# Substitutions in a minibinder against an EVE domain-containing protein

The target was an EVE domain-containing protein from an Acidimicrobiaceae bacterium.

Target sequence: MKARRSSWKAEPLTVPQPIPPPARVWTRGEMGIIRRGYVPQIMDEKWFIFMEGDRLFAHRSWTGIGIYEATFARTRGGYVIESAVVTGDDTEYRRSSDEAESQTLEVLIISHLLGEEPSEEQLAGHHPVRKWEFMVPNVPKQMFLPRVIKRASPESDA

Starting binder sequence: SEEEIMHVLMASLEKAELLGQESEEDLEKFKAMVEKTLKALGYSDEEIEEAKELFEKMYKKRFFGQ

Here is the predicted structure of the unmutated complex.
Amino acid sequence: MKARRSSWKAEPLTVPQPIPPPARVWTRGEMGIIRRGYVPQIMDEKWFIFMEGDRLFAHRSWTGIGIYEATFARTRGGYVIESAVVTGDDTEYRRSSDEAESQTLEVLIISHLLGEEPSEEQLAGHHPVRKWEFMVPNVPKQMFLPRVIKRASPESDA
Amino acid sequence: SEEEIMHVLMASLEKAELLGQESEEDLEKFKAMVEKTLKALGYSDEEIEEAKELFEKMYKKRFFGQ
């Protein structure tokens, strides 16, 4: 299932602040997977991510607060993120440095969209991202098995 | 519904996390937010008190490891 703006709660990102776009070049195959987005499947999942055209939107799952937006561009070597923003609304989000936020955006794409385990180096710049934002106990880390993720029901001990 | 109440509790926990407001002092602020929201949604005082008790347990588990 492809995630859409209507698939989950999504509040507009307020007070956009530019951050350095992640430098990674994404392959055409990776881009196809990234365009599918990510709809939360269980209660412990914290992110809703979707694309419209070449724009990616990342929202926290329970509030719908927009945290990141990124614009992809086609290049000869694949796709790159040509621009990215984080919310600068300190009534909604206590942000980190530009570098940490840029790294978090890349790690979210890797972990939630591609199903890859981020390296320790990729996690080193943002402690909350490493510990709190990527703990998804019932979701496989690799997205190459999306039907397993789609069939997992939200489970709650709330 | 119970689903709606749970959504309110989880959104309040997420707000606390996003703002870095995870202390015991912050707990009372977020409990008040939960109460105000559930009152606006038409829940009874009894339902709201039960929800606040559950919220406190969830908050302590999330931020204090209890």

All structures and effects on binding described here were predicted by computation, and none was measured.

## Variant 1

In the binder, methionine 10 was changed to leucine, glutamate 14 to tryptophan and leucine 54 to tyrosine. Met10 had rested against target Met43 and Trp62, while Leu54 had no consistent contact. Glu14 had formed a salt bridge with target Arg60 and hydrogen bonds with the Trp62–Thr63 loop.

The variant was predicted to bind far worse than the starting design and could not be placed reliably on the target. Tryptophan probably could not replace the polar network of Glu14, although its effect was not isolated.

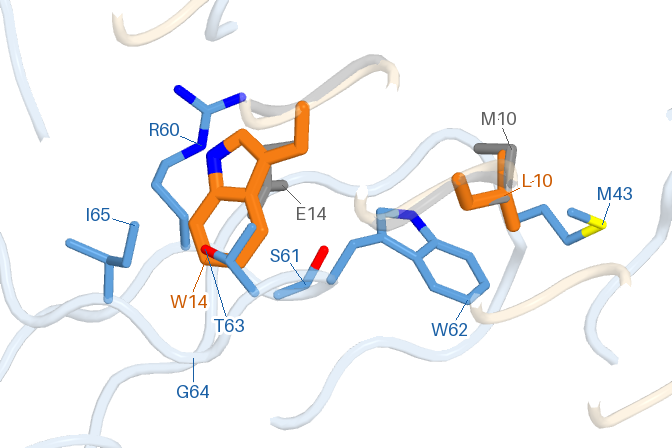
Glutamate 14 to tryptophan and methionine 10 to leucine, overlaid on the earlier pose, with old side chains gray, new ones orange and target residues, including Met43, Arg60 and Trp62, blue. Here and below, any dashes link polar atoms that lie close in one sampled model; the description keeps to bonds found in a majority of the models.

## Variant 2

This variant changed glutamate 14 to threonine, leucine 19 to glutamine and arginine 62 to isoleucine. Glu14 had engaged target Arg60, Trp62 and Thr63, and Leu19 had touched target Thr91 and Glu92. Binder Arg62 had lain near the like-charged target Lys46.

The calculation strongly disfavored the combination and gave no dependable binding mode. Threonine, short and neutral, would forfeit the salt bridge, a plausible part of the loss.

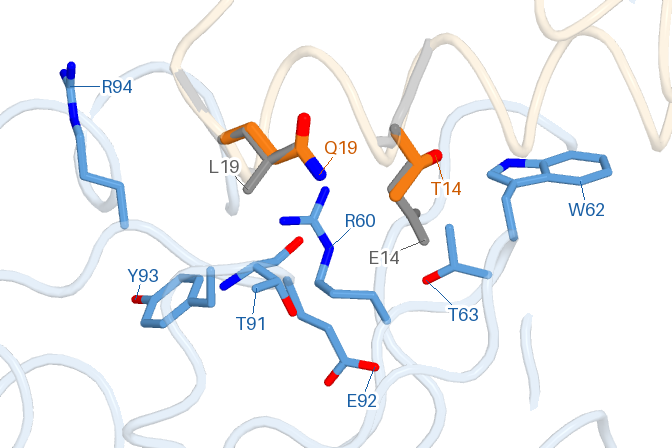
Glutamate 14 to threonine and leucine 19 to glutamine, overlaid on the earlier pose near target Arg60, Thr63 and Glu92.

## Variant 3

Lysine 15, which had leaned on target Thr63, was changed to phenylalanine, and leucine 54, outside the interface, to isoleucine.

The pair came out far behind in the prediction, with its position on the target uncertain. An aromatic ring may have suited the polar surroundings of position 15 poorly, or the branched isoleucine may have disturbed the binder's third helix.

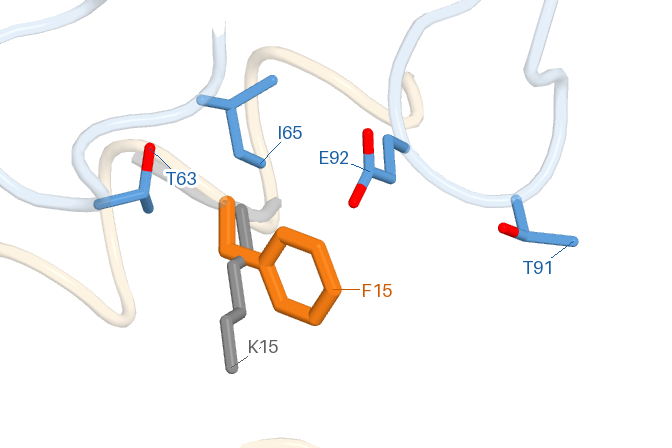
Lysine 15 to phenylalanine, overlaid on the earlier pose near target Thr63, Ile65 and Glu92.

## Variant 4

The substitutions were histidine 7 to phenylalanine, glutamate 17 to aspartate and methionine 33 to glutamate. His7 had lain against target Trp62 and hydrogen-bonded to its backbone. Glu17 had formed salt bridges with target Lys46 and Arg60, and Met33 had no regular target partner.

Together they were predicted to impair binding severely, and no reliable complex emerged. Phenylalanine's lack of a polar group and aspartate's shorter reach were both possible causes.

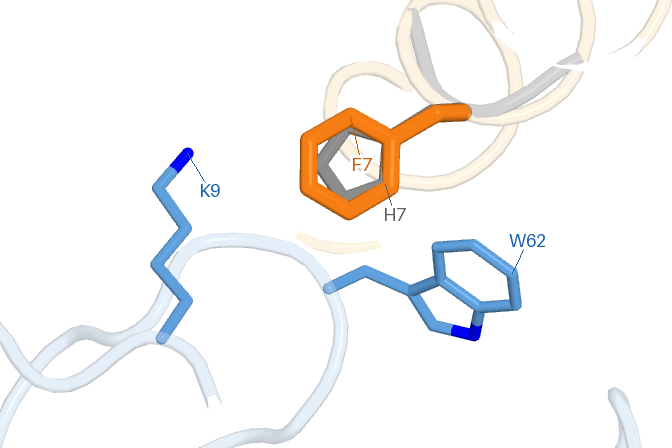
Histidine 7 to phenylalanine, overlaid on the earlier pose near target Lys9 and Trp62.

## Variant 5

Binder arginine 62, in the third helix and close to the positive charge of target Lys46, was changed to tyrosine.

This substitution alone was predicted to bind far worse, so the starting design remained the best design so far. The variant had no trustworthy pose. Removing a charge repulsion might have been expected to help, and the contacts did not explain the result.

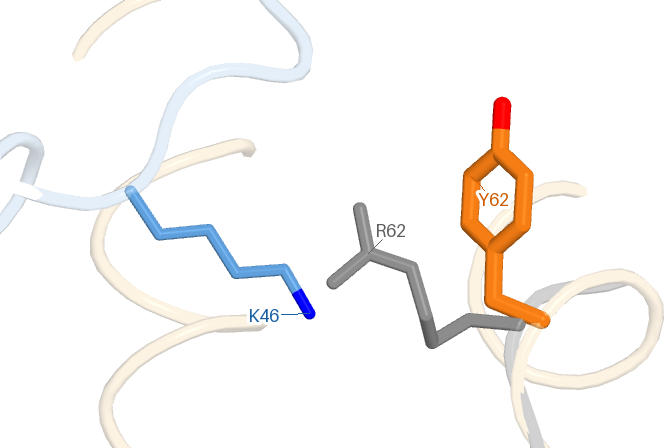
Arginine 62 to tyrosine, overlaid on the earlier pose near target Lys46.

## Variant 6

In the first helix, histidine 7 was changed to lysine and leucine 19 to arginine. His7 had contacted target Trp62, and Leu19 target Thr91 and Glu92.

The variant was predicted to bind better and became the best design so far. Arg19 formed a salt bridge with target Glu92 and a hydrogen bond to the backbone of target Thr91. Lys7 still touched target Trp62, without the hydrogen bond. The binder shifted, separating Met10 from target Met43 and Glu17 from target Lys46. Charge pairing at position 19 was the likeliest benefit, though neither substitution was tested alone.

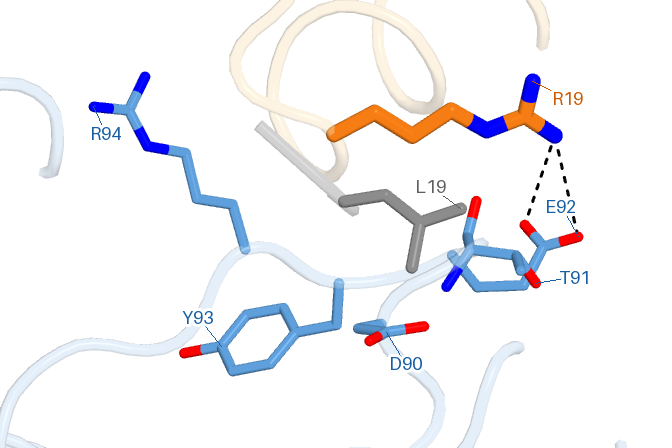
Leucine 19 to arginine, with target Thr91, Glu92 and Tyr93.

## Variant 7

With Lys7 and Arg19 carried forward, methionine 10 was changed to threonine, leucine 18 to tyrosine and methionine 58 to leucine. Met10 had touched target Trp62, and Met58 had no lasting contact. Leu18 had nestled against target Arg60 and Tyr93, its backbone hydrogen-bonded to that of target Arg94.

The variant was heavily disfavored by the calculation, which left its placement unresolved. Tyrosine may have been too bulky at position 18, and threonine too small to cover target Trp62.

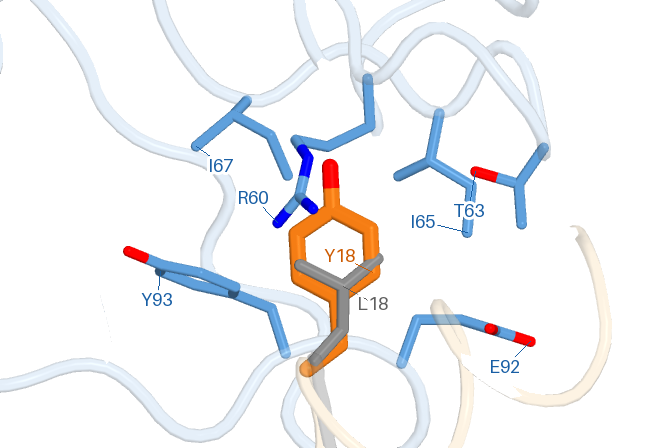
Leucine 18 to tyrosine, overlaid on the earlier pose near target Arg60, Ile67 and Tyr93.

## Variant 8

Glutamate 3, near the binder's amino terminus and without a stable target contact, was changed to tryptophan.

Predicted binding was about the same, and the substitution was not kept. Trp3 lay against target Trp62, and in the shifted pose Met10 regained target Met43. Added hydrophobic contact at this end of the helix apparently brought no net benefit.

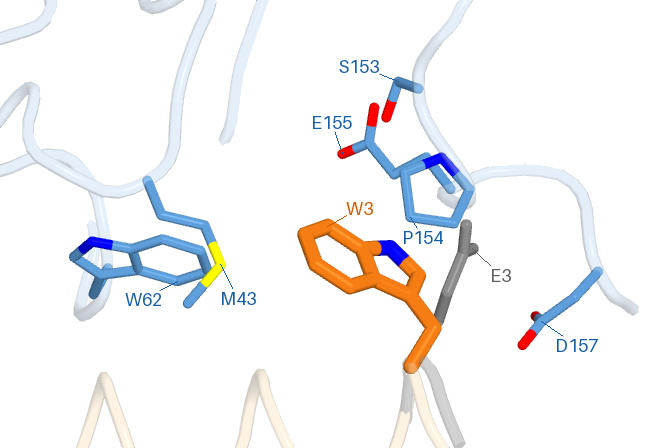
Glutamate 3 to tryptophan near target Met43 and Trp62, with the old binder overlaid on the new pose.

## Variant 9

Glutamate 2, which had no persistent partner on the target, was changed to proline.

The variant came out level in the prediction and was set aside. Pro2 also stayed out of the interface. As the pose moved, Glu17 left target Glu133 and met target Phe134, while binder Arg62 lost a contact with target Trp132. Proline was probably tolerated because the first turn of a helix does not need its backbone amide hydrogen.

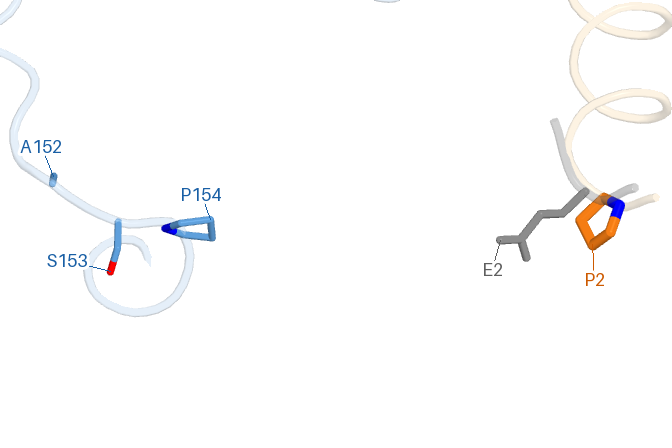
Glutamate 2 to proline, with target Ala152, Ser153 and Pro154.

## Variant 10

Leucine 41 was changed to alanine and arginine 62 to tyrosine. Leu41, in the second helix, had been outside the interface, while binder Arg62 had rested on target Trp132 near target Lys46.

The pair was predicted to impair binding greatly. In the altered pose, Tyr62 only grazed target Trp132, and Ala41 gained no contact. The weaker contact may have mattered, or alanine may have loosened the binder's own packing.

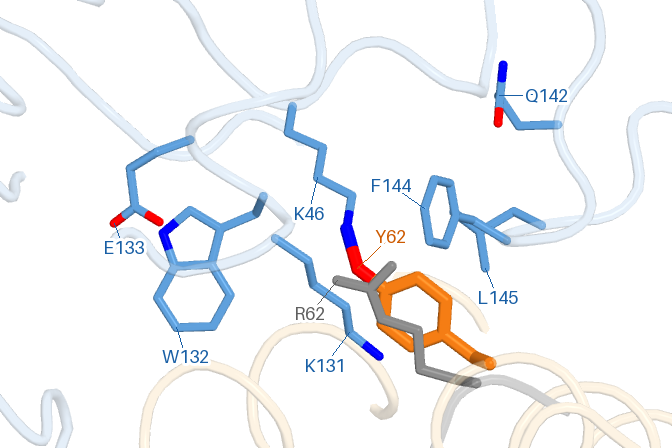
Arginine 62 to tyrosine, with target Lys46, Trp132 and Glu133.

## Variant 11

Alanine 11, which had faced target Trp62, was changed to glutamine, and leucine 18, which had lain against target Arg60 and Tyr93, to tyrosine.

The variant came out far behind in the prediction and lacked a credible pose. Either larger side chain could have crowded a close fit. As in variant 7, the contribution of Tyr18 could not be separated.

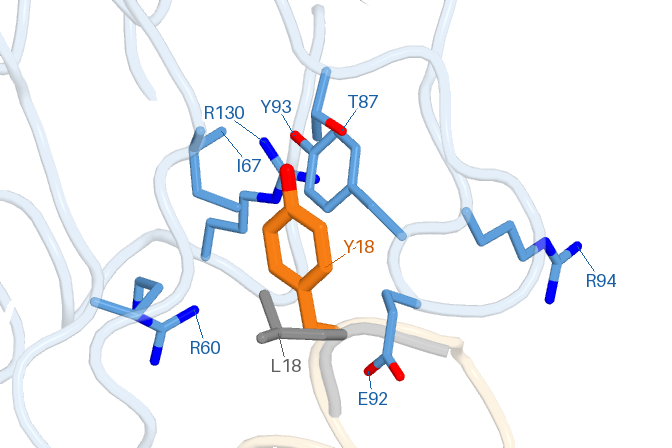
Leucine 18 to tyrosine, overlaid on the earlier pose near target Arg60, Tyr93 and Arg94.

## Variant 12

Arginine 19 was changed to lysine. The arginine had paired with target Glu92 and hydrogen-bonded to the backbone of target Thr91.

Although the charge was preserved, the variant was predicted to bind far worse, with no well-defined complex. The position probably needed arginine's longer reach and flat guanidinium group, which can engage a carboxylate and a backbone carbonyl together.

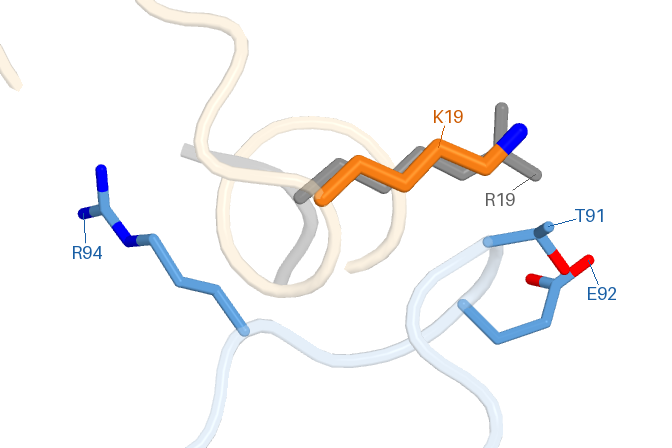
Arginine 19 to lysine, with target Thr91, Glu92 and Arg94.

## Variant 13

Glutamate 14 was changed to glutamine and arginine 62 to tyrosine. Glu14 had linked target Arg60 with the Trp62–Thr63 loop, and binder Arg62 had touched target Trp132.

The calculation strongly disfavored this variant and could not settle its position. Glutamine keeps glutamate's shape without its charge, which suggested that the salt bridge mattered. However, the accompanying tyrosine had been disfavored on its own in variant 5.

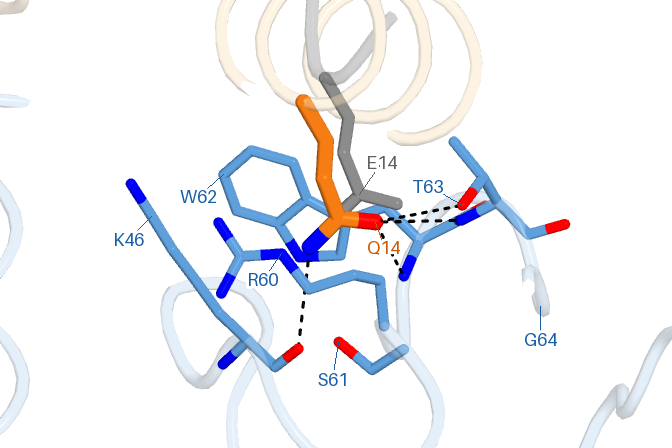
Glutamate 14 to glutamine, with target Arg60, Trp62 and Thr63.

## Variant 14

Alanine 11 was changed to serine and glutamate 17 to alanine. Ala11 had abutted target Trp62, and Glu17 had formed a salt bridge with target Arg60 while lying near the like-charged target Glu133.

These substitutions were predicted to impair binding sharply, leaving no reliable contacts to inspect. Loss of the salt bridge, or a hydroxyl placed against the tryptophan ring, could have been responsible.

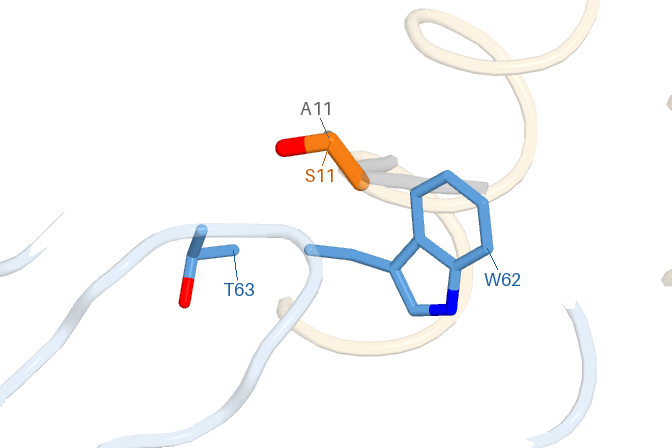
Alanine 11 to serine, overlaid on the earlier pose near target Trp62 and Thr63.

## Variant 15

Methionine 6 was changed to isoleucine, lysine 36 to glutamate and arginine 62 to tyrosine. Met6 had contacted target Met43, Lys36 had no regular partner, and binder Arg62 had lain against target Trp132 near target Lys46.

The combination was favored by the calculation and replaced variant 6 as the best design so far. In a shifted pose, Tyr62 lay against target Lys46 and hydrogen-bonded to it. Ile6 only brushed target Met43, and Glu36 stayed outside the interface. Exchanging a repulsion for a hydrogen bond plausibly helped, but given variants 5, 10 and 13, any benefit of Tyr62 seemed to depend on the accompanying substitutions.

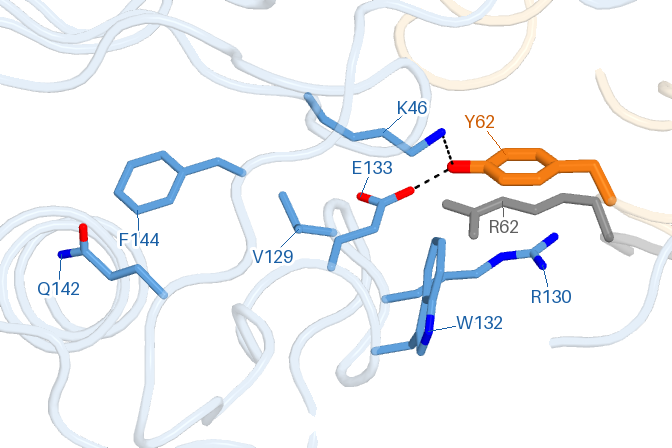
Arginine 62 to tyrosine, with target Lys46, Val129 and Trp132.

## Variant 16

Lysine 7, by now only lightly touching target Trp62, was changed to isoleucine. Binder tyrosine 62, hydrogen-bonded to target Lys46, was changed to asparagine.

The variant was predicted to bind worse than variant 15. The binder moved, with Ile7 settling against target Trp62 and Asn62 merely skimming target Trp132. Asparagine was probably too short to reach target Lys46, a loss that the new hydrophobic contact apparently did not offset.

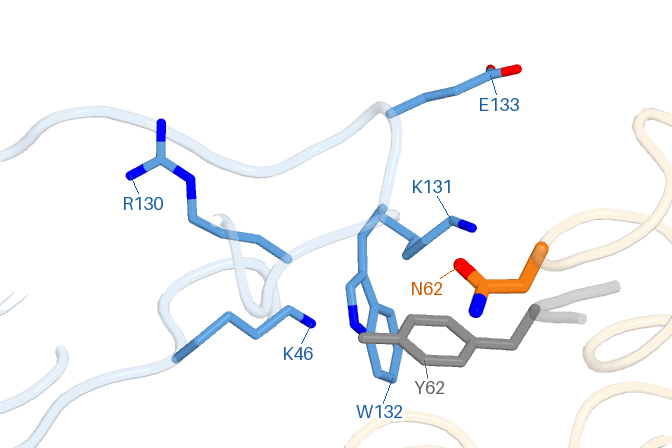
Tyrosine 62 to asparagine, with target Lys46 and Trp132.

## Variant 17

Isoleucine 6 was returned to methionine, leucine 54 was changed to glutamine and phenylalanine 63 to leucine. Ile6 had marginal contact with target Met43, and the others had no consistent partners.

The variant came out behind in the prediction and was not kept. Met6 regained target Met43, Glu17 met target Val129, and Leu63 grazed that valine. In this shifted pose, binder Tyr62 lost its hydrogen bond to target Lys46. That loss, shared with variant 16, may have contributed.

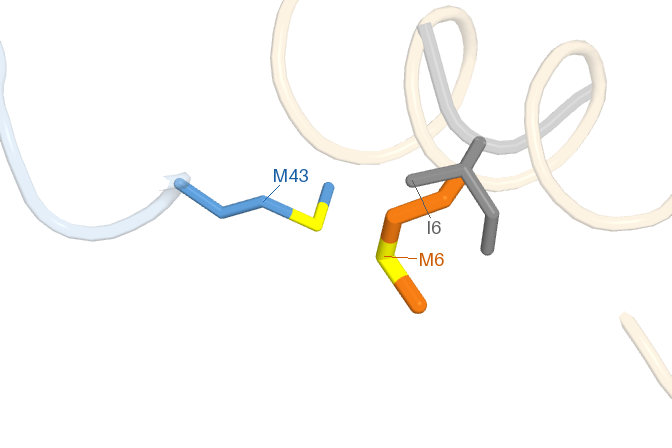
Isoleucine 6 to methionine, with target Met43.

## Variant 18

Lysine 15, which had rested on target Thr63, was changed to arginine.

The substitution was predicted to improve binding over variant 15 and was kept. Arg15 retained the contact with target Thr63 and added a salt bridge with target Glu92. Elsewhere, Ile6 met target Phe144, Glu14 met target Trp132, and Met58 met target Met135. Arginine's reach probably let it span the two target loops bearing Thr63 and Glu92.

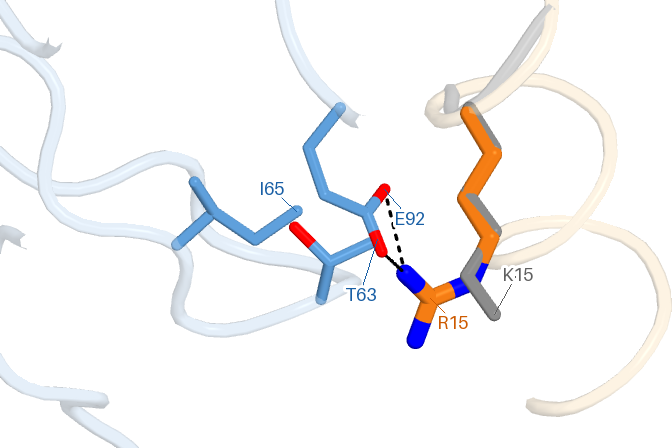
Lysine 15 to arginine near target Thr63, Ile65 and Glu92, with the old binder overlaid on the new pose.

## Final design and target preferences

Variant 18 was the best design overall and was predicted to bind far better than the start. It carried Lys7 and Arg19 from variant 6, Ile6, Glu36 and Tyr62 from variant 15, and Arg15.

Final binder sequence: SEEEIIKVLMASLERAELRGQESEEDLEKFKAMVEETLKALGYSDEEIEEAKELFEKMYKKYFFGQ

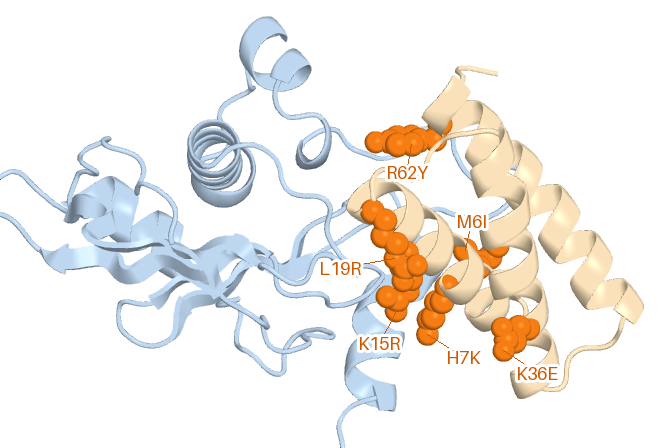
The whole final complex, with the target pale blue, the binder pale orange and side chains that differ from the start as orange spheres.

The predictions favored an interface carried mainly by the binder's first helix. They favored glutamate at position 14, facing target Arg60 and the Trp62–Thr63 loop, and at position 17, facing target Lys46 and Arg60. Nonpolar residues flanked these, with Met10 and Ala11 near target Trp62 and Leu18 against target Arg60 and Tyr93. These preferences rested on combined substitutions. Single substitutions gave firmer support for arginine over lysine at positions 15 and 19, both facing target Glu92.

In the third helix, Met58, Lys61 and Tyr62 lay along the target loop from Trp132 to Val136. Tyr62 also hydrogen-bonded to target Lys46, but was favored only alongside Ile6 and Glu36.

The calculation disfavored variants that neutralized or shortened the glutamates at positions 14 and 17, replaced Met10 or Ala11, put aromatic rings at positions 15 or 18, or exchanged Arg19 for lysine. The substitutions tried at positions 2 and 3 offered no predicted gain.